User: The target is the IacB protein: MHRVLFCIGINQNFMNATAEEGKQVWQAFSQMMQGIDELPGVTILGIMDDDRIMVGPSATAPWTAYIMADVPDYEAVVTACNFFRTIPVGDGTYKLWKYARVEARIGRELVVPE
The starting antibody Fv, with its heavy chain (HC) and light chain (LC) each numbered sequentially, is: VH: EVQLVESGGGLVQPGGSLRLSCAASGYTFRLEELNWVRQAPGKGLEWVGWINAILKIKTYAADFKRRFTFSLDTSKSTAYLQMNSLRAEDTAVYYCAKETLSVDVSHQYIDVWGQGTLVTVSS VL: DIQLTQSPSSLSASVGDRVTITCSASQDIDGYLNWYQQKPGKAPKVLIYFASSLQSGVPSRFSGSGSGTDFTLTISSLQPEDFATYYCQQDFFAEETFGQGTKVEIK

Co-folded model of the target and the binder:
């Protein structure tokens, strides 16, 4: 069992999307989330959109959304990331990967010593 | 090792129907997605479509959307291609084919193919 | 509707020749292009994925290049086992497509 952080970054194709195209991208994102949740042995622990405000001196990486999950093996992580490459958007001309990138941080629960 | 075996091909008259099966064996991970590809005699490869049972998505090439239907029974590791309203131009060897799974997410291509099953549509 | 056009459709070559096959996409597919080899009576076998990455076990005489719309497969020194039909394939769009194929024959 691995603790995984899926880091998701939207790109200029999403930023330039029309309102209708943006709605279609969100429908594809919802399918991706459902796909991850339905993977055997996967437990989603939390999801985050960083759209409020940044506090601190650092420039962020290109990421804007995050999914933390417990995942049973590396194959499940690969499968989840490949949903971005396979899920069609709207009429099926494009895939989710056109609008967003995903990267997975694969690790374990952080244990803080007392 | 993973193997795919197609079955159900044969001779059928124009306007007829045929159901192809694709059985996976030796697979230690469950069959979650599958491609169908066909090749007419002496011709090139033609992607027919793809099904993913986890995402509940079926994508068909435009020429097949109205006549062909995919299904996948993950409990039996078997996929099905239902072909209706068959025409002479549907005569081809039909392959089922599976993409590789890898920790390298860019490492995605079709790497497991069945031997194919011949469908002949003729009077 | 995405089309992949291979050139040439066929060629004759001798053992040791350098062979170049092109694949042109009707729309930008980034680098999401694979190359397959198929021999008569056999299923296809991948050679190159993601435009330029060589599959494990494929001889180094095979190479791929390109991005966007124009892609090239090169065989630096043709061997007897390389006489086959070669296909490009894109999976950038939800509807995947193959090129029409390039048949490489003995001269």
């Amino acid at each position: 069992m691995h603790r995984v952080l899926f880091c998701i970054g939207i790109n200029q194709n999403f930023m330039n999307a029309t309102a209708e195209e943006g709605k279609q991208v969100w429908q594809a994102f919802s399918q991706m989330m459902q796909g991850i949740d339905e993977l055997p042995g996967v437990t989603i622990l939390g999801i985050m959109d960083d759209d409020r405000i940044m506090v601190g001196p650092s420039a962020t990486a290109p990421w804007t959304a995050y999914i933390m999950a417990d995942v049973p093996d590396y194959e499940a992580v690969v499968t989840a990331c490949n949903f971005f490459r396979t899920i069609p958007v709207g009429d099926g001309t494009y895939k989710l990967w056109k609008y967003a990138r995903v990267e997975a941080r694969i690790g374990r629960e952080l244990v803080v010593p007392e | 090792e993973v193997q795919l075996v197609e079955s159900g091909g044969g001779l059928v008259q124009p306007g007829g129907s045929l159901r192809l099966s694709c059985a996976a064996s030796g697979y230690t991970f469950r069959l979650e997605e599958l491609n169908w590809v066909r090749q007419a005699p002496g011709k090139g490869l033609e992607w027919v479509g793809w099904i993913n049972a986890i995402l509940k998505i079926k994508t068909y090439a435009a020429d097949f959307k109205r006549r062909f239907t995919f299904s996948l029974d993950t409990s039996k590791s078997t996929a099905y291609l239902q072909m209706n309203s068959l025409r002479a131009e549907d005569t081809a060897v039909y392959y089922c084919a599976k993409e590789t799974l890898s920790v390298d997410v860019s490492h995605q291509y079709i790497d497991v193919w069945g031997q194919g099953t011949l469908v002949t549509v003729s009077s | 509707d995405i089309q992949l056009t291979q050139s040439p459709s066929s060629l004759s070559a001798s053992v040791g020749d350098r062979v170049t096959i092109t694949c042109s996409a009707s729309q930008d597919i980034d680098g999401y292009l694979n190359w397959y080899q198929q021999k008569p009576g056999k299923a296809p076998k991948v050679l190159i994925y993601f435009a330029s990455s060589l599959q494990s076990g494929v001889p180094s005489r095979f190479s791929g290049s390109g991005s966007g719309t124009d892609f090239t497969l090169t065989i630096s020194s043709l061997q007897p086992e390389d006489f086959a039909t070669y296909y490009c394939q894109q999976d950038f769009f939800a509807e995947e497509t193959f090129g029409q194929g390039t048949k490489v024959e003995i001269k």

Reply: All structures and outcomes here are computed predictions of the binding interface, not measurements.

User: Is the binder with HC L55Y predicted to be weaker or stronger?

Reply: Weaker. HC L55, in CDR-H2, lies against the target's F83 and I87, a hydrophobic patch where a helix gives way to a loop. With tyrosine, the complex cannot be modelled reliably. The longer, polar-tipped ring may fit poorly there, so leucine stays.

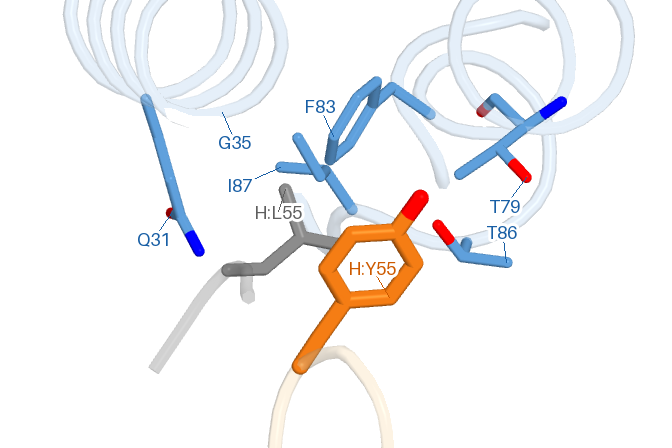
HC L55Y near target F83, T86 and I87, with the old side chain gray, the new one orange and target residues blue. These views use one predicted model apiece and draw its polar contacts as dashes; the text goes by what most predictions agree on, which may be fewer bonds.

User: Tell me what HC W50D+S102E+V103I with LC D91T does to predicted affinity.

Reply: It leaves it about unchanged. HC D50 gives up tryptophan's contact with target T86, and LC T91 loses the salt bridge to target R85, whose backbone hydrogen bonds with HC V105 and S106 also go. In return, HC E102 and T100 form backbone hydrogen bonds with target N82 and R85 respectively, and HC R30 pairs with target E75. HC I103 meets target V78 as valine does. Gains and losses seem to cancel, and the starting design remains the current lead.

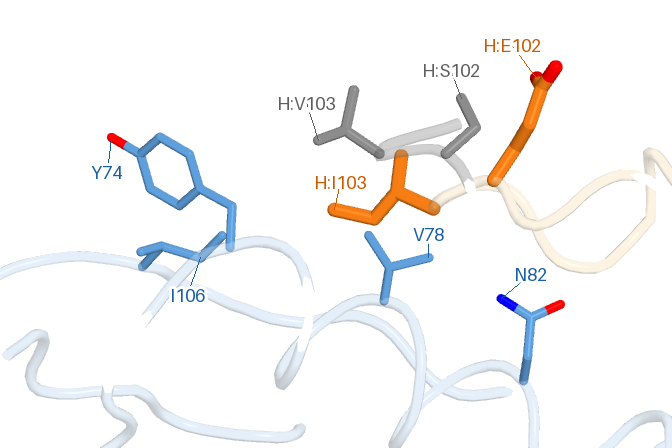
HC V103I and S102E near target V78 and N82.

User: Is the HC S102N plus LC F92Y mutant expected to bind more strongly than the current lead?

Reply: No, about equally. HC S102, in CDR-H3, only brushes target V78, while N102 makes a backbone hydrogen bond with target N82. LC F92, in CDR-L3, skims target K95, while Y92 rests against target W97. These added contacts bring no clear benefit, and neither replacement is kept.

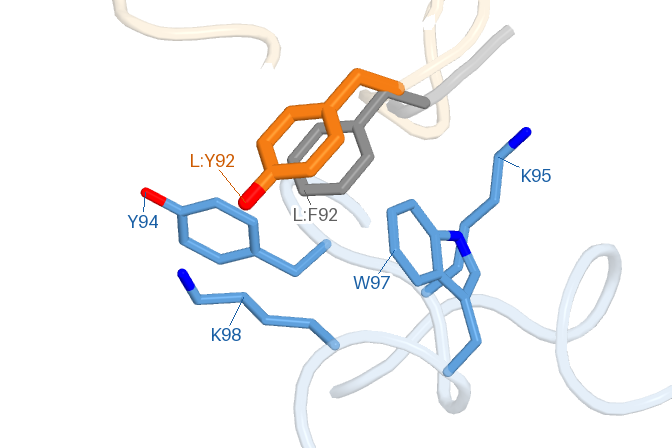
LC F92Y near target Y94, K95, W97 and K98.

User: In the predictions, is HC V103A plus LC F92Y harmful or helpful?

Reply: Neither, apparently. The smaller alanine loosens the contact with target V78, and HC S106 loses its backbone hydrogen bond with target R85. This time LC Y92 only grazes target K95, W97 and K98. Valine's contact looks dispensable in this setting, but the current lead stands.

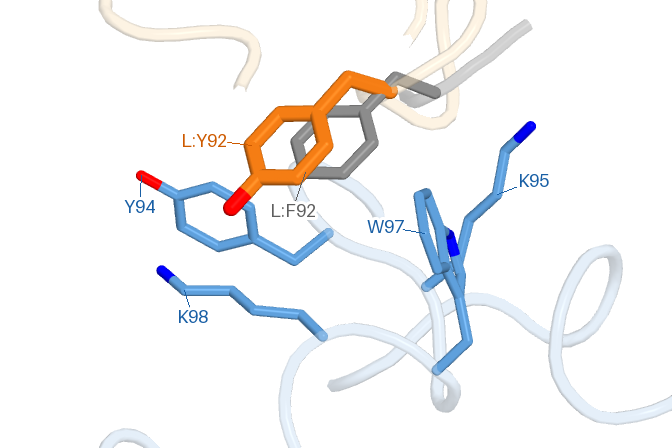
LC F92Y beside target K95, W97 and K98.

User: Does LC Y32F make the modelled binding weaker or stronger?

Reply: Neither. LC Y32, in CDR-L1, lies against target R85 and W97 and hydrogen-bonds to W97. Phenylalanine lacks the hydroxyl and keeps only the packing with W97, which seems enough in this design. Tyrosine stays.

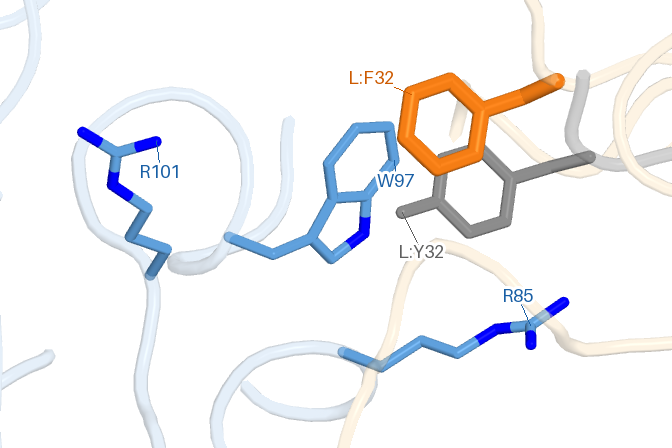
LC Y32F near target R85 and W97.

User: What does LC D30N do to the computed affinity?

Reply: It leaves it much the same. Neither aspartate nor asparagine engages the target consistently from this CDR-L1 position, so the charge probably matters little. Nearby LC Y32 loses its hydrogen bond to target W97 at no evident cost. The replacement is dropped.

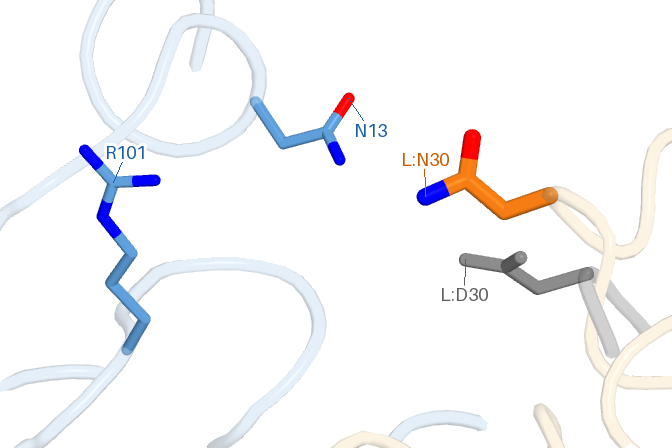
LC D30N with target N13 and R101.

User: Is the LC A94N mutant a stronger predicted binder than the current lead?

Reply: No, it is equivalent. LC A94, in CDR-L3, touches G92 and K95 in a target loop. Asparagine keeps the K95 contact, hydrogen-bonds to the G92 backbone and adds a main-chain bond with target T93. HC L55 and L101 also pick up contacts with target Q31 and V78 respectively. The new polar bonds may merely replace bonds to water, and alanine stays.

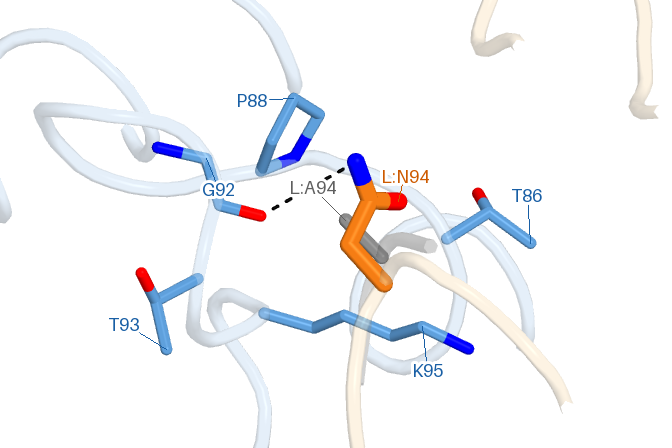
LC A94N near target G92, T93 and K95.

User: Is HC F29M+E32K+S106L with LC D30R predicted to harm or help?

Reply: It appears very harmful. In the current lead, HC F29 and E32 sit at the fringe of target E75 and T79, HC S106 has a backbone hydrogen bond with target R85, and LC D30 has no regular partner. The mutant yields no dependable binding pose and is discarded. Turning acidic residues basic could be unfavorable near the target's R85, K95 and K98, but no single replacement can be blamed.

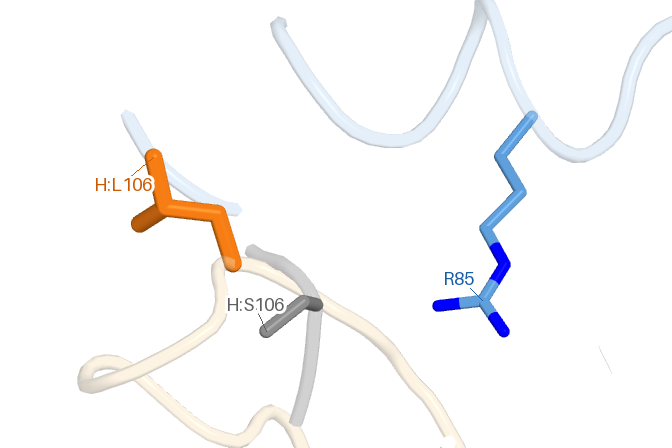
HC S106L near target R85, with the mutant laid onto the earlier design's pose.

User: Weaker or stronger in the prediction: the binder with HC E33N?

Reply: Much stronger. HC E33, in CDR-H1, makes no lasting contact, whereas asparagine hydrogen-bonds to T86 on the target's helix. Next to it, target R85 gains packing from HC V105 and a backbone hydrogen bond with LC D91, although HC V103 leaves target V78. A shorter, neutral amide probably sits more comfortably here than an unpaired charge. This mutant becomes the current lead.

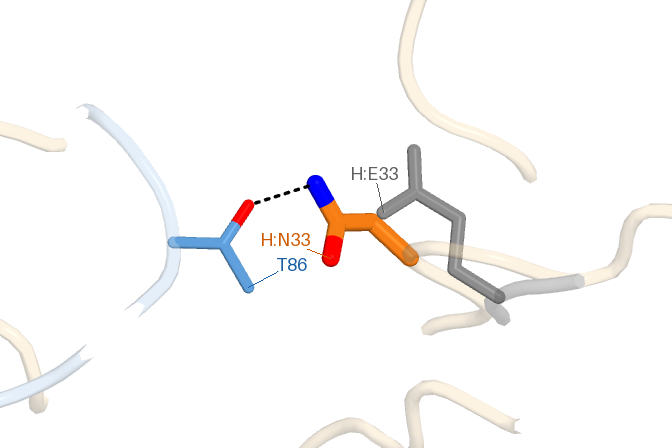
HC E33N near target T86, with the old binder laid onto the new pose.

User: Tell me what LC Y32F does to predicted affinity on this background.

Reply: It lowers it. The ring still meets target R85 and W97, but the hydrogen bond to W97 is gone. Since the same replacement is neutral in the starting design, the hydroxyl's value seems to depend on the surrounding interface. Tyrosine is retained.

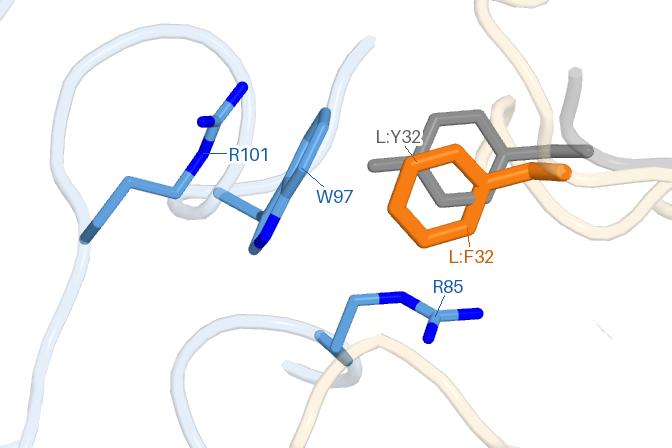
LC Y32F in the HC E33N background, near target R85 and W97.

User: Is the HC I57V mutant computed to bind more strongly than the current lead?

Reply: No, more weakly. HC I57, in CDR-H2, spans the target's loop residues I87 and P88. Valine, a carbon shorter, reaches only P88. The extra reach probably helps cover this hydrophobic surface, so isoleucine stays.

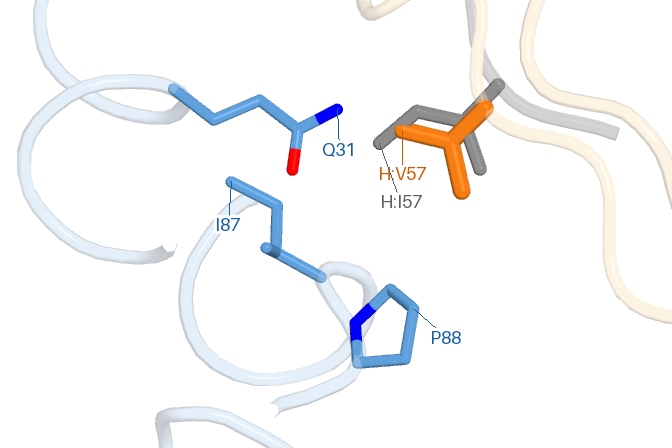
HC I57V near target I87 and P88.

User: Does LC F93H look harmful or helpful in the model?

Reply: Harmful, apparently. LC F93, in CDR-L3, lies along target T93 and Y94. Histidine stays against T93 and hydrogen-bonds to its backbone, but lets go of Y94, while HC V105 slips off target R85. The new bond seems a poor exchange for the larger, nonpolar ring, and phenylalanine remains.

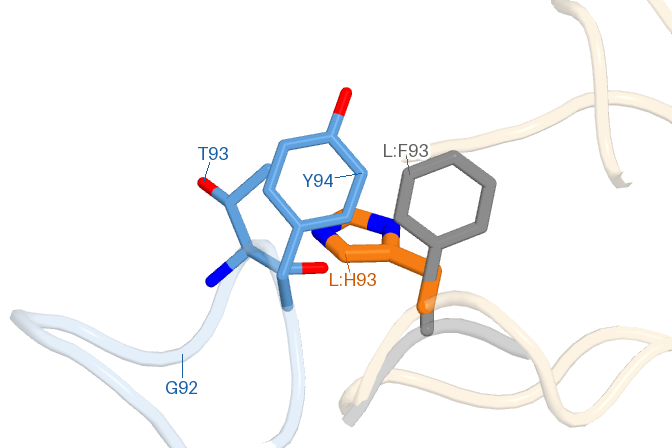
LC F93H near target T93 and Y94.

User: Is binding expected to be weaker or stronger with HC L31Y+S102T?

Reply: Stronger. HC L31, in CDR-H1, has no consistent partner, but tyrosine reaches target L39, P40 and T79. HC T102 keeps the backbone hydrogen bond with target N82 that serine makes in the current lead. HC W50 and LC A94 also gain contact with target P88, and HC I54 with target E38. The ring's added coverage is a plausible cause, though neither replacement is tested alone. Both enter the current lead.

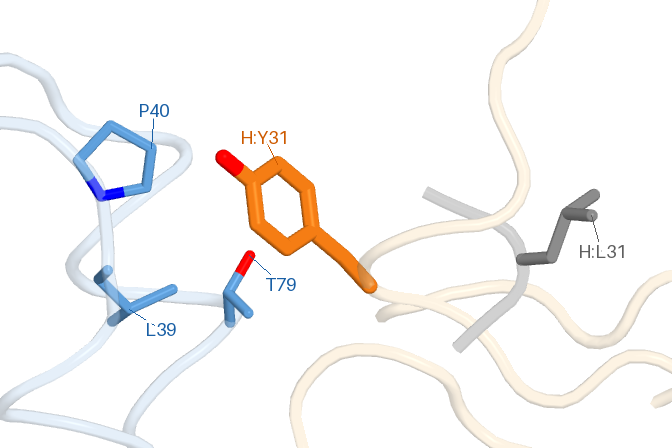
HC L31Y near target L39, P40 and T79, with the old binder laid onto the new pose.

User: How does HC L101F change the predicted affinity?

Reply: It lowers it. At this CDR-H3 position, both side chains lie against T79 and N82 on the target's helix. Elsewhere, HC W50 loses target P88 and HC V105 loses target R85, while HC I54 gains target G35 and LC A94 gains target K95. The ring may shift the fit without finding a new partner, though the contacts do not clearly explain the drop. The current lead is unchanged.

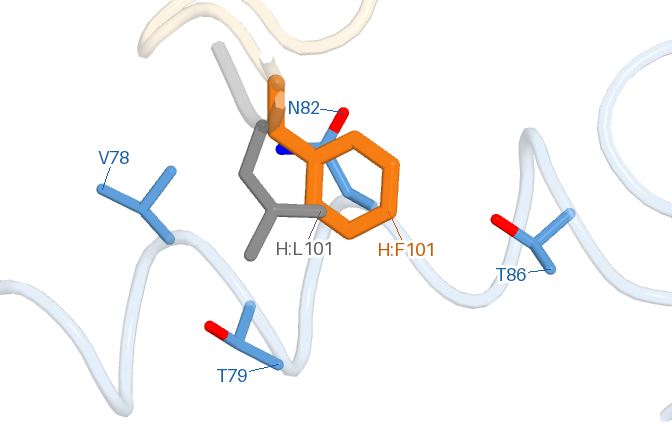
HC L101F near target V78, T79 and N82.

User: Is HC I54H+L101F+S106F with LC F92E a stronger predicted binder than the current lead?

Reply: Yes, stronger. HC H54, in CDR-H2, keeps isoleucine's contacts with target E38 and F83, adds G35 and L39, and hydrogen-bonds to the G35 backbone. HC F101 now reaches target V78 as well. HC F106 settles against target R85 and W97, which serine only skims in the current lead. LC E92 trades phenylalanine's contact with target Y94 for a salt bridge to R85.

These gains evidently outweigh lost contacts between HC W50, T102 and V105 and target P88, N82 and R85 respectively. The whole set becomes the current lead. Credit cannot be divided, and HC L101F, unfavorable alone, may either depend on its companions or be carried by them.

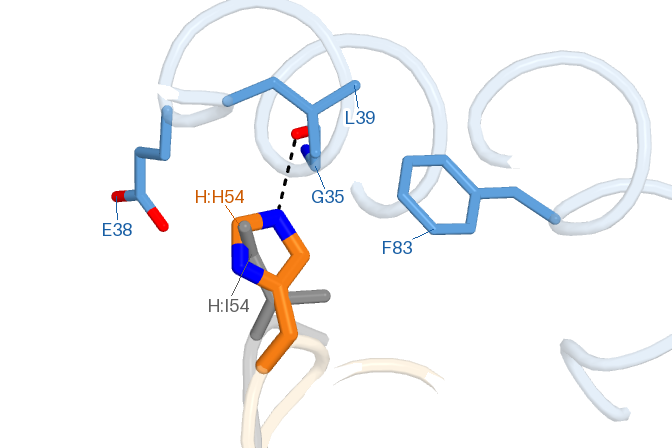
HC I54H near target G35, E38, L39 and F83.

User: Is HC N52L harmful or helpful to modelled binding?

Reply: Very harmful, apparently. HC N52, in CDR-H2, only just reaches target T86. Leucine presses against it, but HC L55 loses its own T86 contact and HC K56 loses its salt bridge to target E38. A new pairing of LC E92 with target K98 does not compensate. Asparagine may support the shape of its loop, and it stays.

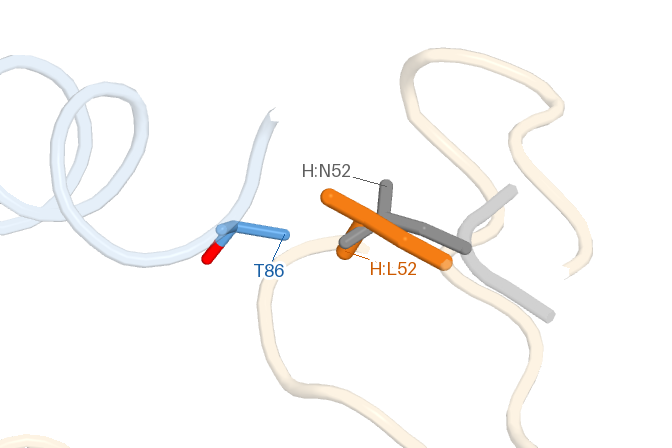
HC N52L near target T86.

User: Weaker or stronger, as predicted: the binder with HC N33D+H54F?

Reply: Weaker. HC N33 only grazes target T86 in the current lead, and aspartate does the same while restoring a negative charge. HC F54 covers the same target residues as histidine but cannot hydrogen-bond to the G35 backbone. HC K56 loses its salt bridge to target E38 and HC F101 leaves target T79, although LC E92 pairs with target K98. Either replacement could be responsible, and neither is kept.

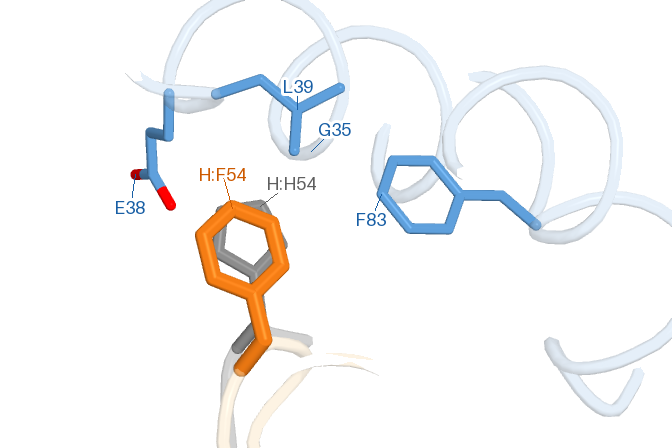
HC H54F near target G35, E38, L39 and F83.

User: Which design is best overall, and what does this target want from a binder?

Reply: The best carries HC L31Y+E33N+I54H+L101F+S102T+S106F and LC F92E. It has a confidently modelled interface and is predicted to bind far more strongly than the starting design.

Its sequence is: VH: EVQLVESGGGLVQPGGSLRLSCAASGYTFRYENLNWVRQAPGKGLEWVGWINAHLKIKTYAADFKRRFTFSLDTSKSTAYLQMNSLRAEDTAVYYCAKETFTVDVFHQYIDVWGQGTLVTVSS VL: DIQLTQSPSSLSASVGDRVTITCSASQDIDGYLNWYQQKPGKAPKVLIYFASSLQSGVPSRFSGSGSGTDFTLTISSLQPEDFATYYCQQDEFAEETFGQGTKVEIK

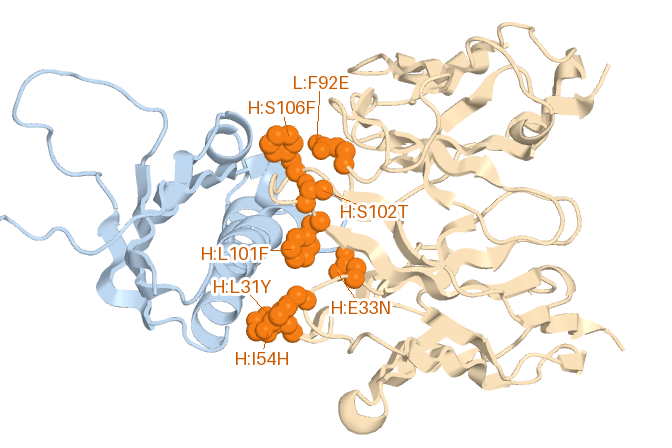
The whole final complex, with the target pale blue, the binder pale orange and side chains that differ from the start as orange spheres.

The predictions favor nonpolar cover along the target's V78 to P88 stretch: leucine at HC 55 for F83 and I87, isoleucine at HC 57 for I87 and P88, and, in combination with other replacements, rings at HC 31 and 101 around T79. Near target T86 they favor neutral asparagines at HC 33 and 52, with HC E33N the clearest single gain.

In the best design, target R85 and W97 meet aromatic side chains at HC 106 and LC 32, and R85 also pairs with acidic LC 91 and 92. Histidine at HC 54 offers a hydrogen bond to the target's G35 backbone, HC K56 pairs with target E38, and LC F93 covers target T93 and Y94.

The predictions argue against an acidic residue at HC 33, leucine at HC 52, tyrosine at HC 55, valine at HC 57, histidine at LC 93 and HC L101F on its own. Once HC N33 is present, they also favor keeping the hydroxyl of LC Y32.